User: The target is F420H(2):quinone oxidoreductase from Stenotrophomonas.

Target sequence: MLRAVAYRSVAVPGIDAPRLERIVHGAQRFNRMAGVTGAMLFDGARFLQYIEGPEDGIEGAIGRIRSSSDHERLHMLGDSVIETRRFPSWDMSCLMQPNTVLDRLFVAPWGSMDRSLDPAGNPVGGLLLLRRLID

Starting binder: MEQTFFAANNRESLEAALRFVRRRAAEVPNPTLVPELEDGTLTVDIIDPDGEVAHRITIFGVD

This is the structural model for those sequences.
């Protein structure tokens, strides 16, 4: 059984590309041991982070994320059970994106993997939008 | 300039990262790709016709 969670947060000032690389390295080391895979977006001021894996790995990753000094004001966007990984290749990935991309993802639904479509007026799911950026 | 970091978890993940590079290059007209490998980290710059780096993709953790 796999659990997936998505978070948003406010980055501390001064996060540059070398620091982002160090954040991804730290996540890589933990996530590889915990069986966690995921993706992260950064717009210069805010993070969106998605992680997936076994329950105990996710609990450990959440603890690590909550204690990180790289951000504050952590807010959960979604938490659900999934059957298959969406980012199986990445202990972590991190994309720098415009703030308008994060704005769209922050208001998208992150519930139980509803990817149906695109009837006029319905928002596209957040996980699908994130996958499209990476895949 | 967009930057992307991949912490790949095996050799097959490197292939997925290279597919990502190709997809990003396809978004740039007449791109020039400049790979550099140093200390197990591969960095690929995708350069547009104006000489600007449009994307930089850094891939590590494949060992």
């Amino acid at each position: 059984m796999l659990r997936a969670v998505a978070y948003r947060s406010v980055a501390v000032p001064g996060i540059d590309a070398p620091r982002l690389e160090r954040i991804v390295h730290g996540a890589q080391r933990f996530n590889r041991m915990a069986g966690v895979t995921g993706a992260m977006l950064f717009d210069g001021a805010r993070f969106l982070q998605y992680i997936e894996g076994p329950e105990d790995g996710i609990e450990g990753a959440i603890g690590r994320i909550r204690s990180s000094s790289d951000h504050e004001r952590l807010h959960m966007l979604g938490d659900s059970v999934i059957e298959t990984r969406r980012f199986p290749s990445w202990d972590m990935s991190c994309l720098m994106q415009p703030n308008t991309v994060l704005d769209r993802l922050f208001v998208a639904p992150w519930g139980s993997m509803d990817r149906s479509l695109d009837p006029a007026g319905n928002p596209v799911g957040g996980l699908l939008l994130l996958r499209r950026l990476i895949d | 300039m967009e930057q992307t970091f991949f912490a790949a978890n095996n050799r097959e993940s490197l292939e997925a990262a290279l597919r990502f590079v190709r997809r990003r290059a396809a978004e740039v007209p007449n791109p020039t790709l400049v790979p550099e490998l140093e200390d197990g980290t591969l960095t690929v710059d995708i350069i547009d016709p104006d000489g600007e780096v449009a994307h930089r993709i850094t891939i590590f953790g494949v060992d």

All structures and binding effects discussed here come from computation rather than measurement.

What does mutating the binder's Ala7 to Phe do?

Advisor: It is predicted to weaken binding. Ala7, in the first strand, touches the target's Gln28 and pairs its backbone with Asp91 and Met92. The variant cannot be placed reliably, so the cause is unclear.

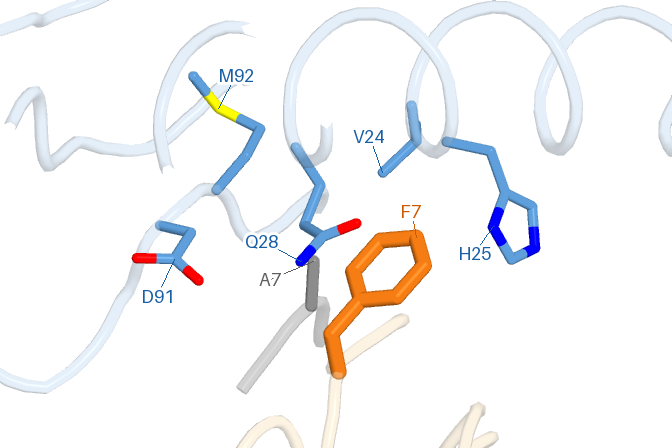
Ala7 to Phe near Gln28, Asp91 and Met92, with the old side chain gray, the new one orange and target residues blue. In every panel, a dashed line is a polar contact in that particular model; the description keeps to bonds found in a majority of the models.

User: What about Gln3 to Leu with Phe6 to His?

Advisor: The pair is expected to reduce affinity sharply. In the same strand, Gln3 pairs with the target's Met96, while Phe6 lies against Trp90 and Ser93. No dependable pose emerges, and this step alone cannot separate the mutations.

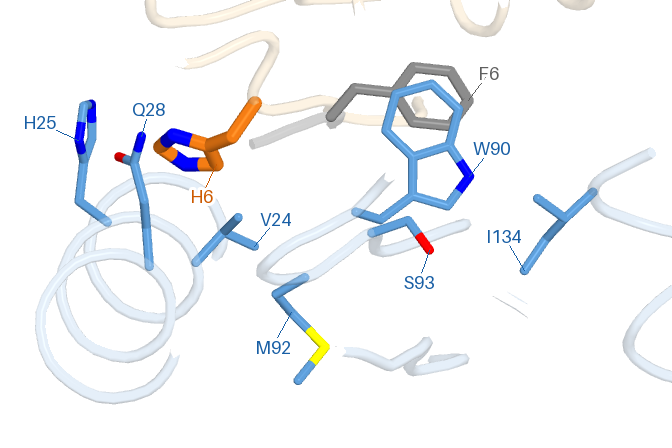
Phe6 to His, overlaid on the earlier pose, near the target's Trp90 and Ser93.

User: And Phe5 to Tyr?

Advisor: This is predicted to be very damaging. Phe5 nestles among the target's Ala17, Leu20, Glu21, Val24 and Cys94. The variant's placement is uncertain, but this largely nonpolar site may have no room or partner for a hydroxyl.

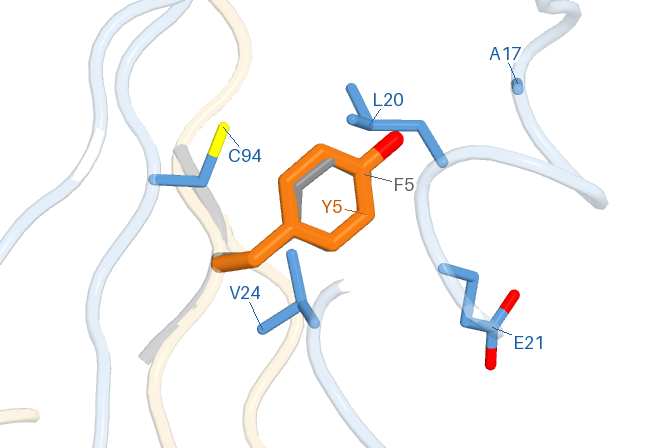
Phe5 to Tyr among the target's Leu20, Val24 and Cys94.

User: How does Gln3 to Leu fare alone?

Advisor: It is predicted to be tolerated, with no real gain, so the running best stays. Leucine keeps the pairing with the target's Met96 and reaches its Ala17, though Phe5 loses that contact. This points to His6 as the likely problem in the earlier pair.

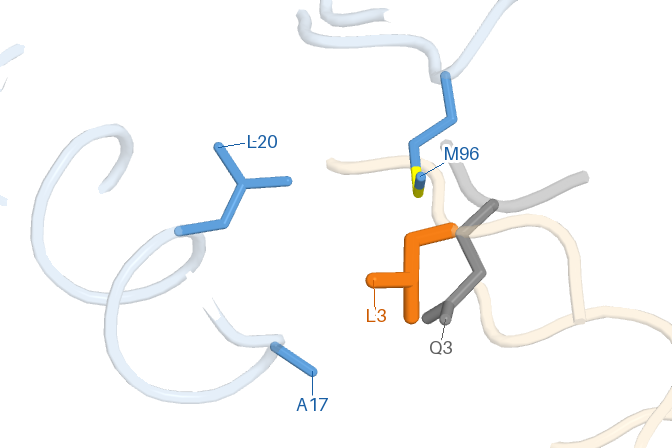
Gln3 to Leu beside the target's Ala17 and Met96.

User: What happens with Asn9 to Trp?

Advisor: The variant is predicted to bind far more weakly. Asn9, in a binder loop, hydrogen-bonds to the backbone of the target's Pro88 and Ser89. Tryptophan yields no trustworthy pose; its rigid ring may fit poorly against this loop.

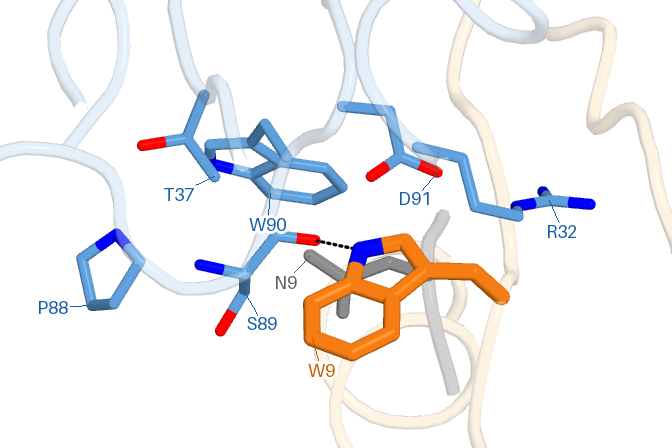
Asn9 to Trp near the target's Pro88 and Ser89.

User: And Asn9 to Arg?

Advisor: This is predicted to strengthen binding, and it becomes the running best. Asparagine's backbone bonds give way to a salt bridge with the target's Asp91. A long, flexible, positive side chain seems to suit this acidic neighbor.

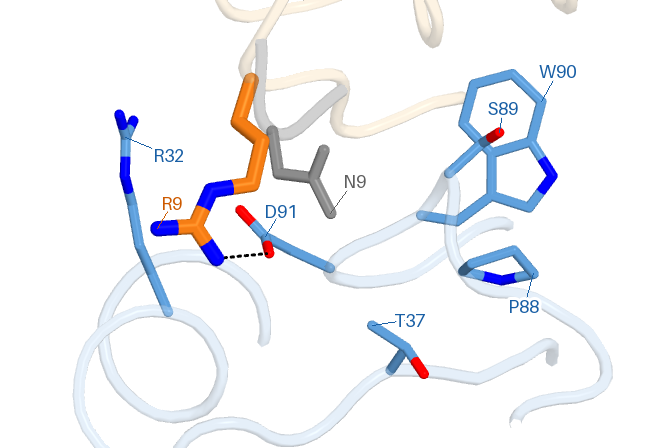
Asn9 to Arg near the target's Ser89 and Asp91.

User: With Arg9 in place, what does Gln3 to Leu do?

Advisor: Now it is expected to enhance affinity, and it is kept. Leucine again adds nonpolar contact with the target's Ala17 while holding Met96, and the binder's Glu2 picks up a hydrogen bond to Gln97. Leucine's own contacts match the earlier attempt, so they do not explain the difference.

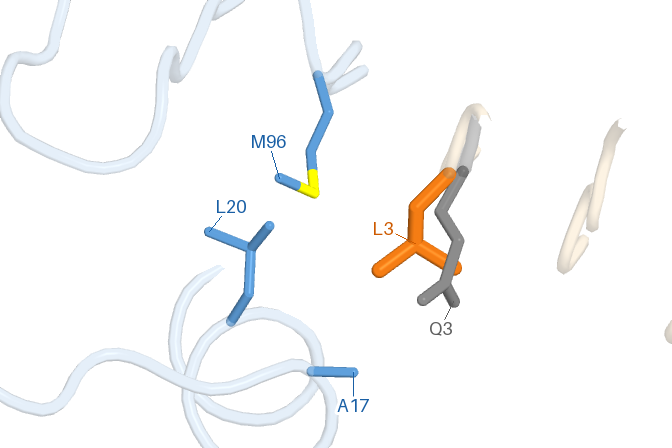
Gln3 to Leu near the target's Ala17, Leu20 and Met96.

User: What about Phe6 to Ile?

Advisor: The mutation is predicted to destabilize the complex. Isoleucine still meets the target's Trp90 but lets go of Ser93, and the binder's Ala7 loses its backbone bond to Asp91. Branching close to the backbone may disturb the strand's fit.

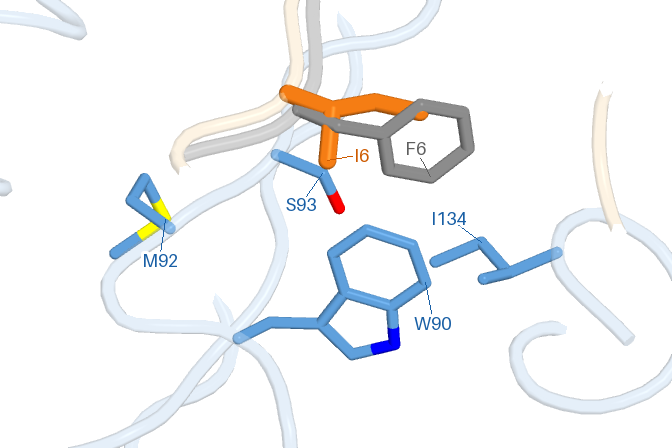
Phe6 to Ile beside the target's Trp90 and Ser93.

User: And the binder's Phe20 to Leu?

Advisor: A steep drop in affinity is expected. From the first helix, Phe20 contacts the target's Leu95 and Ile134. The variant has no well-defined pose, but a smaller side chain may be unable to span these hydrophobic residues.

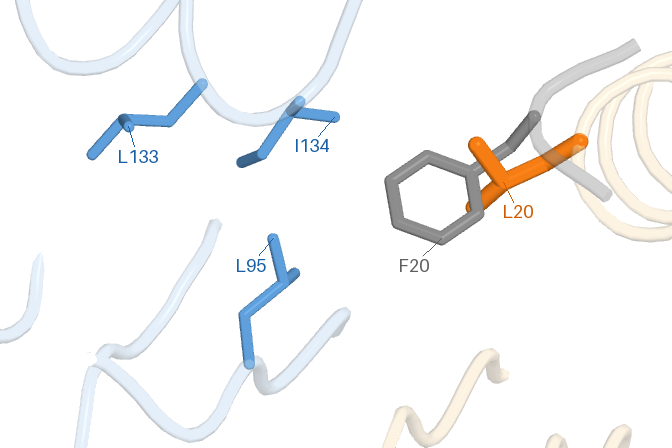
The binder's Phe20 to Leu near the target's Leu95 and Ile134.

User: How does Ser13 to Gln turn out?

Advisor: It is predicted to weaken binding greatly. Glutamine keeps this helix position's hydrogen bond to the target's Ser89 but loses Trp90, and Ala7's backbone pairing with Asp91 and Met92 disappears. The longer side chain may push that target loop away.

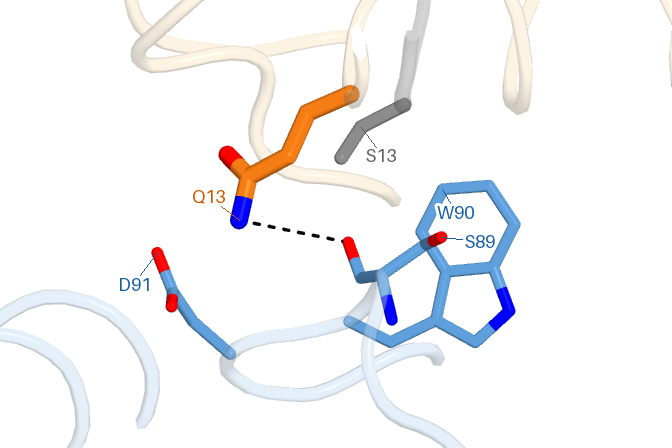
Ser13 to Gln beside the target's Ser89 and Trp90.

User: What does Ala7 to Phe do in the running best?

Advisor: This time predicted binding is about unchanged, and the mutation is not kept. The ring lies along the target's helix at Val24, His25 and Gln28, but the backbone bonds to Asp91 and Met92 go, as does binder Ala8's bond to Arg32. Gains and losses plausibly cancel.

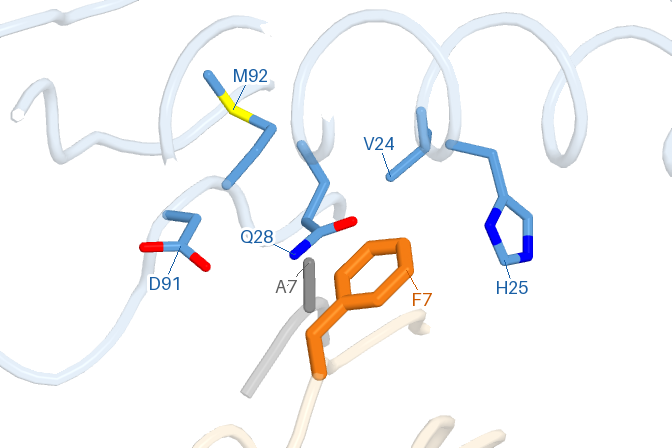
Ala7 to Phe by the target's Val24, His25 and Gln28.

User: And Phe60 to Arg?

Advisor: It is predicted to destabilize the complex severely. Phe60, in the fourth strand, covers the target's Glu21, Val24 and His25. Arginine forms a salt bridge with Glu21 but leaves Val24, and the charge pair apparently cannot replace the ring's packing.

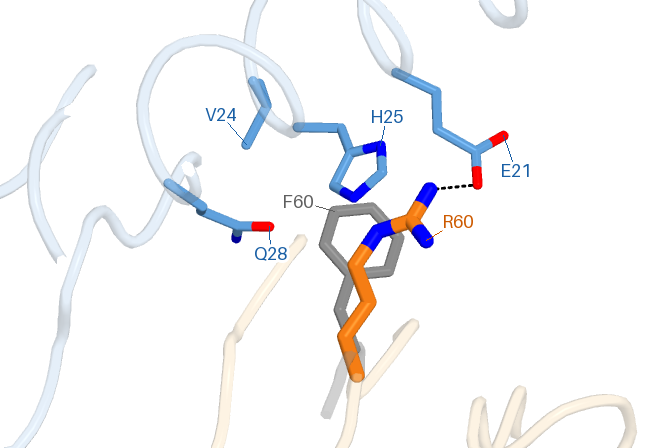
Phe60 to Arg near the target's Glu21, Val24 and His25.

User: What about Phe6 to Leu?

Advisor: It is predicted to be tolerated, without displacing the running best. Unlike isoleucine, leucine retains both Trp90 and Ser93 on the target, although the binder's helix sheds some contacts. Shape seems to matter more here than aromaticity.

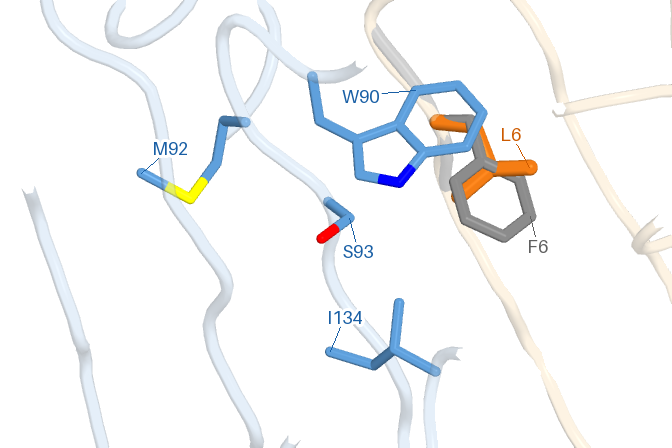
Phe6 to Leu against the target's Trp90 and Ser93.

User: What if Glu2 to Leu accompanies Ala7 to Phe?

Advisor: Together they are predicted to be advantageous, and both enter the running best. Leu2 trades a hydrogen bond to the target's Gln97 for packing against Met96 and Gln97, while Phe7 makes the same exchange as before. Since Phe7 alone is neutral in this background, Leu2 probably tips the balance, though it is not tested separately.

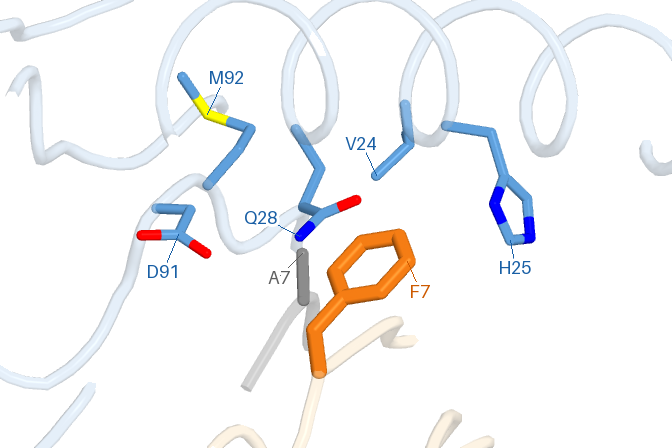
Ala7 to Phe alongside the target's Val24, His25 and Gln28.

User: And Thr4 to Ile?

Advisor: This variant is predicted to bind much more weakly. Thr4 rests on the target's Leu95, and isoleucine leaves the pose unresolved. That contact does not explain the result, since a nonpolar neighbor would ordinarily suit isoleucine.

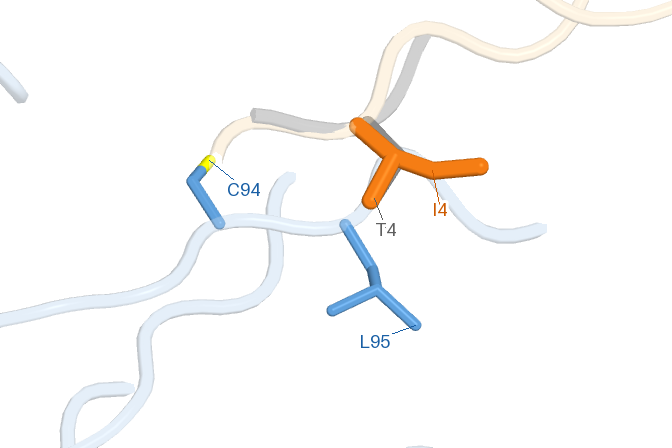
Thr4 to Ile near the target's Cys94 and Leu95.

User: What follows from Phe6 to Lys with Phe60 to Ile?

Advisor: The combination is expected to reduce affinity substantially. Lys6 only grazes the target's Trp90, Met92 and Ser93, Ile60 loses hold of Glu21 and His25, and the binder shifts. Losing either ring could contribute.

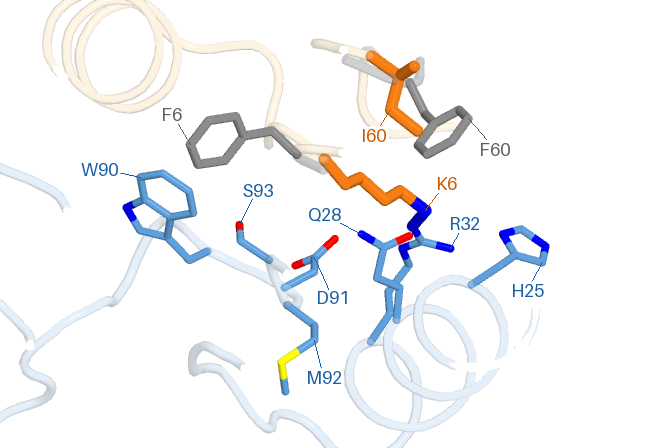
Phe6 to Lys and Phe60 to Ile near the target's His25, Trp90 and Ser93.

User: And Glu12 to Pro with the binder's Arg24 to Gln?

Advisor: These are predicted to be highly damaging. Both original helix residues only brush the target, at Ser89 and Leu133 respectively. Pro12 makes no lasting contact, while Gln24 bonds to the target's Ile134 backbone. Phe7 gains backbone pairing, but the binder's Phe5, Arg9 and Ser13 lose contacts. Proline may distort the helix, though neither mutation is isolated.

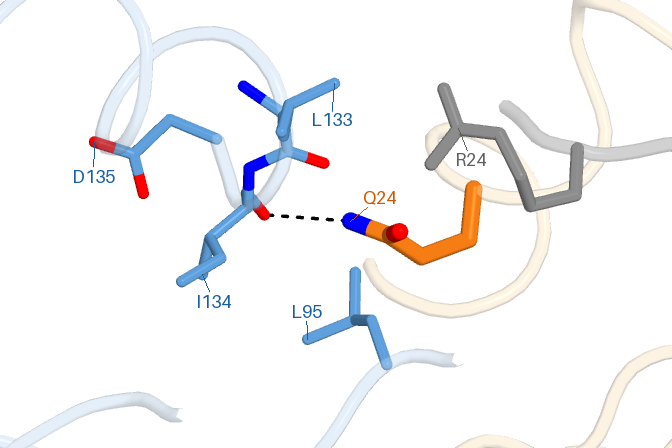
The binder's Arg24 to Gln near the target's Leu133 and Ile134.

User: Which design comes out best, and what does this target want?

Advisor: The best carries Glu2 to Leu, Gln3 to Leu, Ala7 to Phe and Asn9 to Arg. It is predicted to bind far more tightly than the starting binder, with a confidently modelled interface.

Final sequence: MLLTFFFARNRESLEAALRFVRRRAAEVPNPTLVPELEDGTLTVDIIDPDGEVAHRITIFGVD

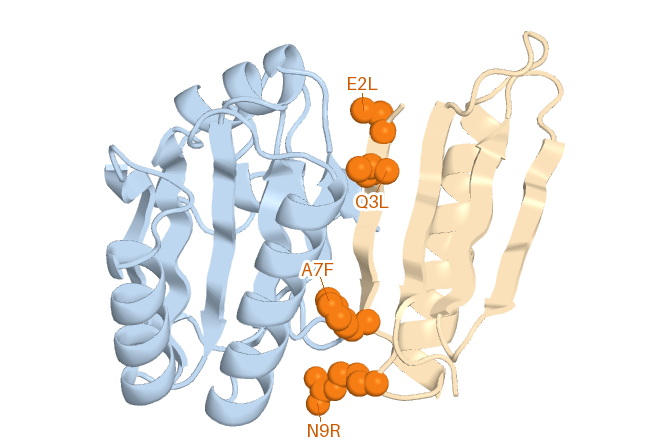
The final complex, with the target pale blue, the binder pale orange and mutated side chains as orange spheres.

The predictions favor a binder strand paired with the target's backbone at Cys94 and Met96. Along it, they favor leucines at positions 2 and 3 against Met96, threonine at 4, phenylalanine at 5 against Leu20 and Val24, and phenylalanine or leucine at 6 against Trp90. Phenylalanine at 7 is acceptable only in some backgrounds.

Beyond that strand, they favor binder Arg9 facing the target's Asp91, a small Ser13 beside Ser89 and Trp90, Phe20 over Leu95 and Ile134, and Phe60 on the helix around His25.

They disfavor isoleucine at binder positions 4 and 6, tyrosine at 5, tryptophan at 9, glutamine at 13, leucine at 20 and probably polar residues at 6. They also warn against giving up the ring at 60, even for a salt bridge.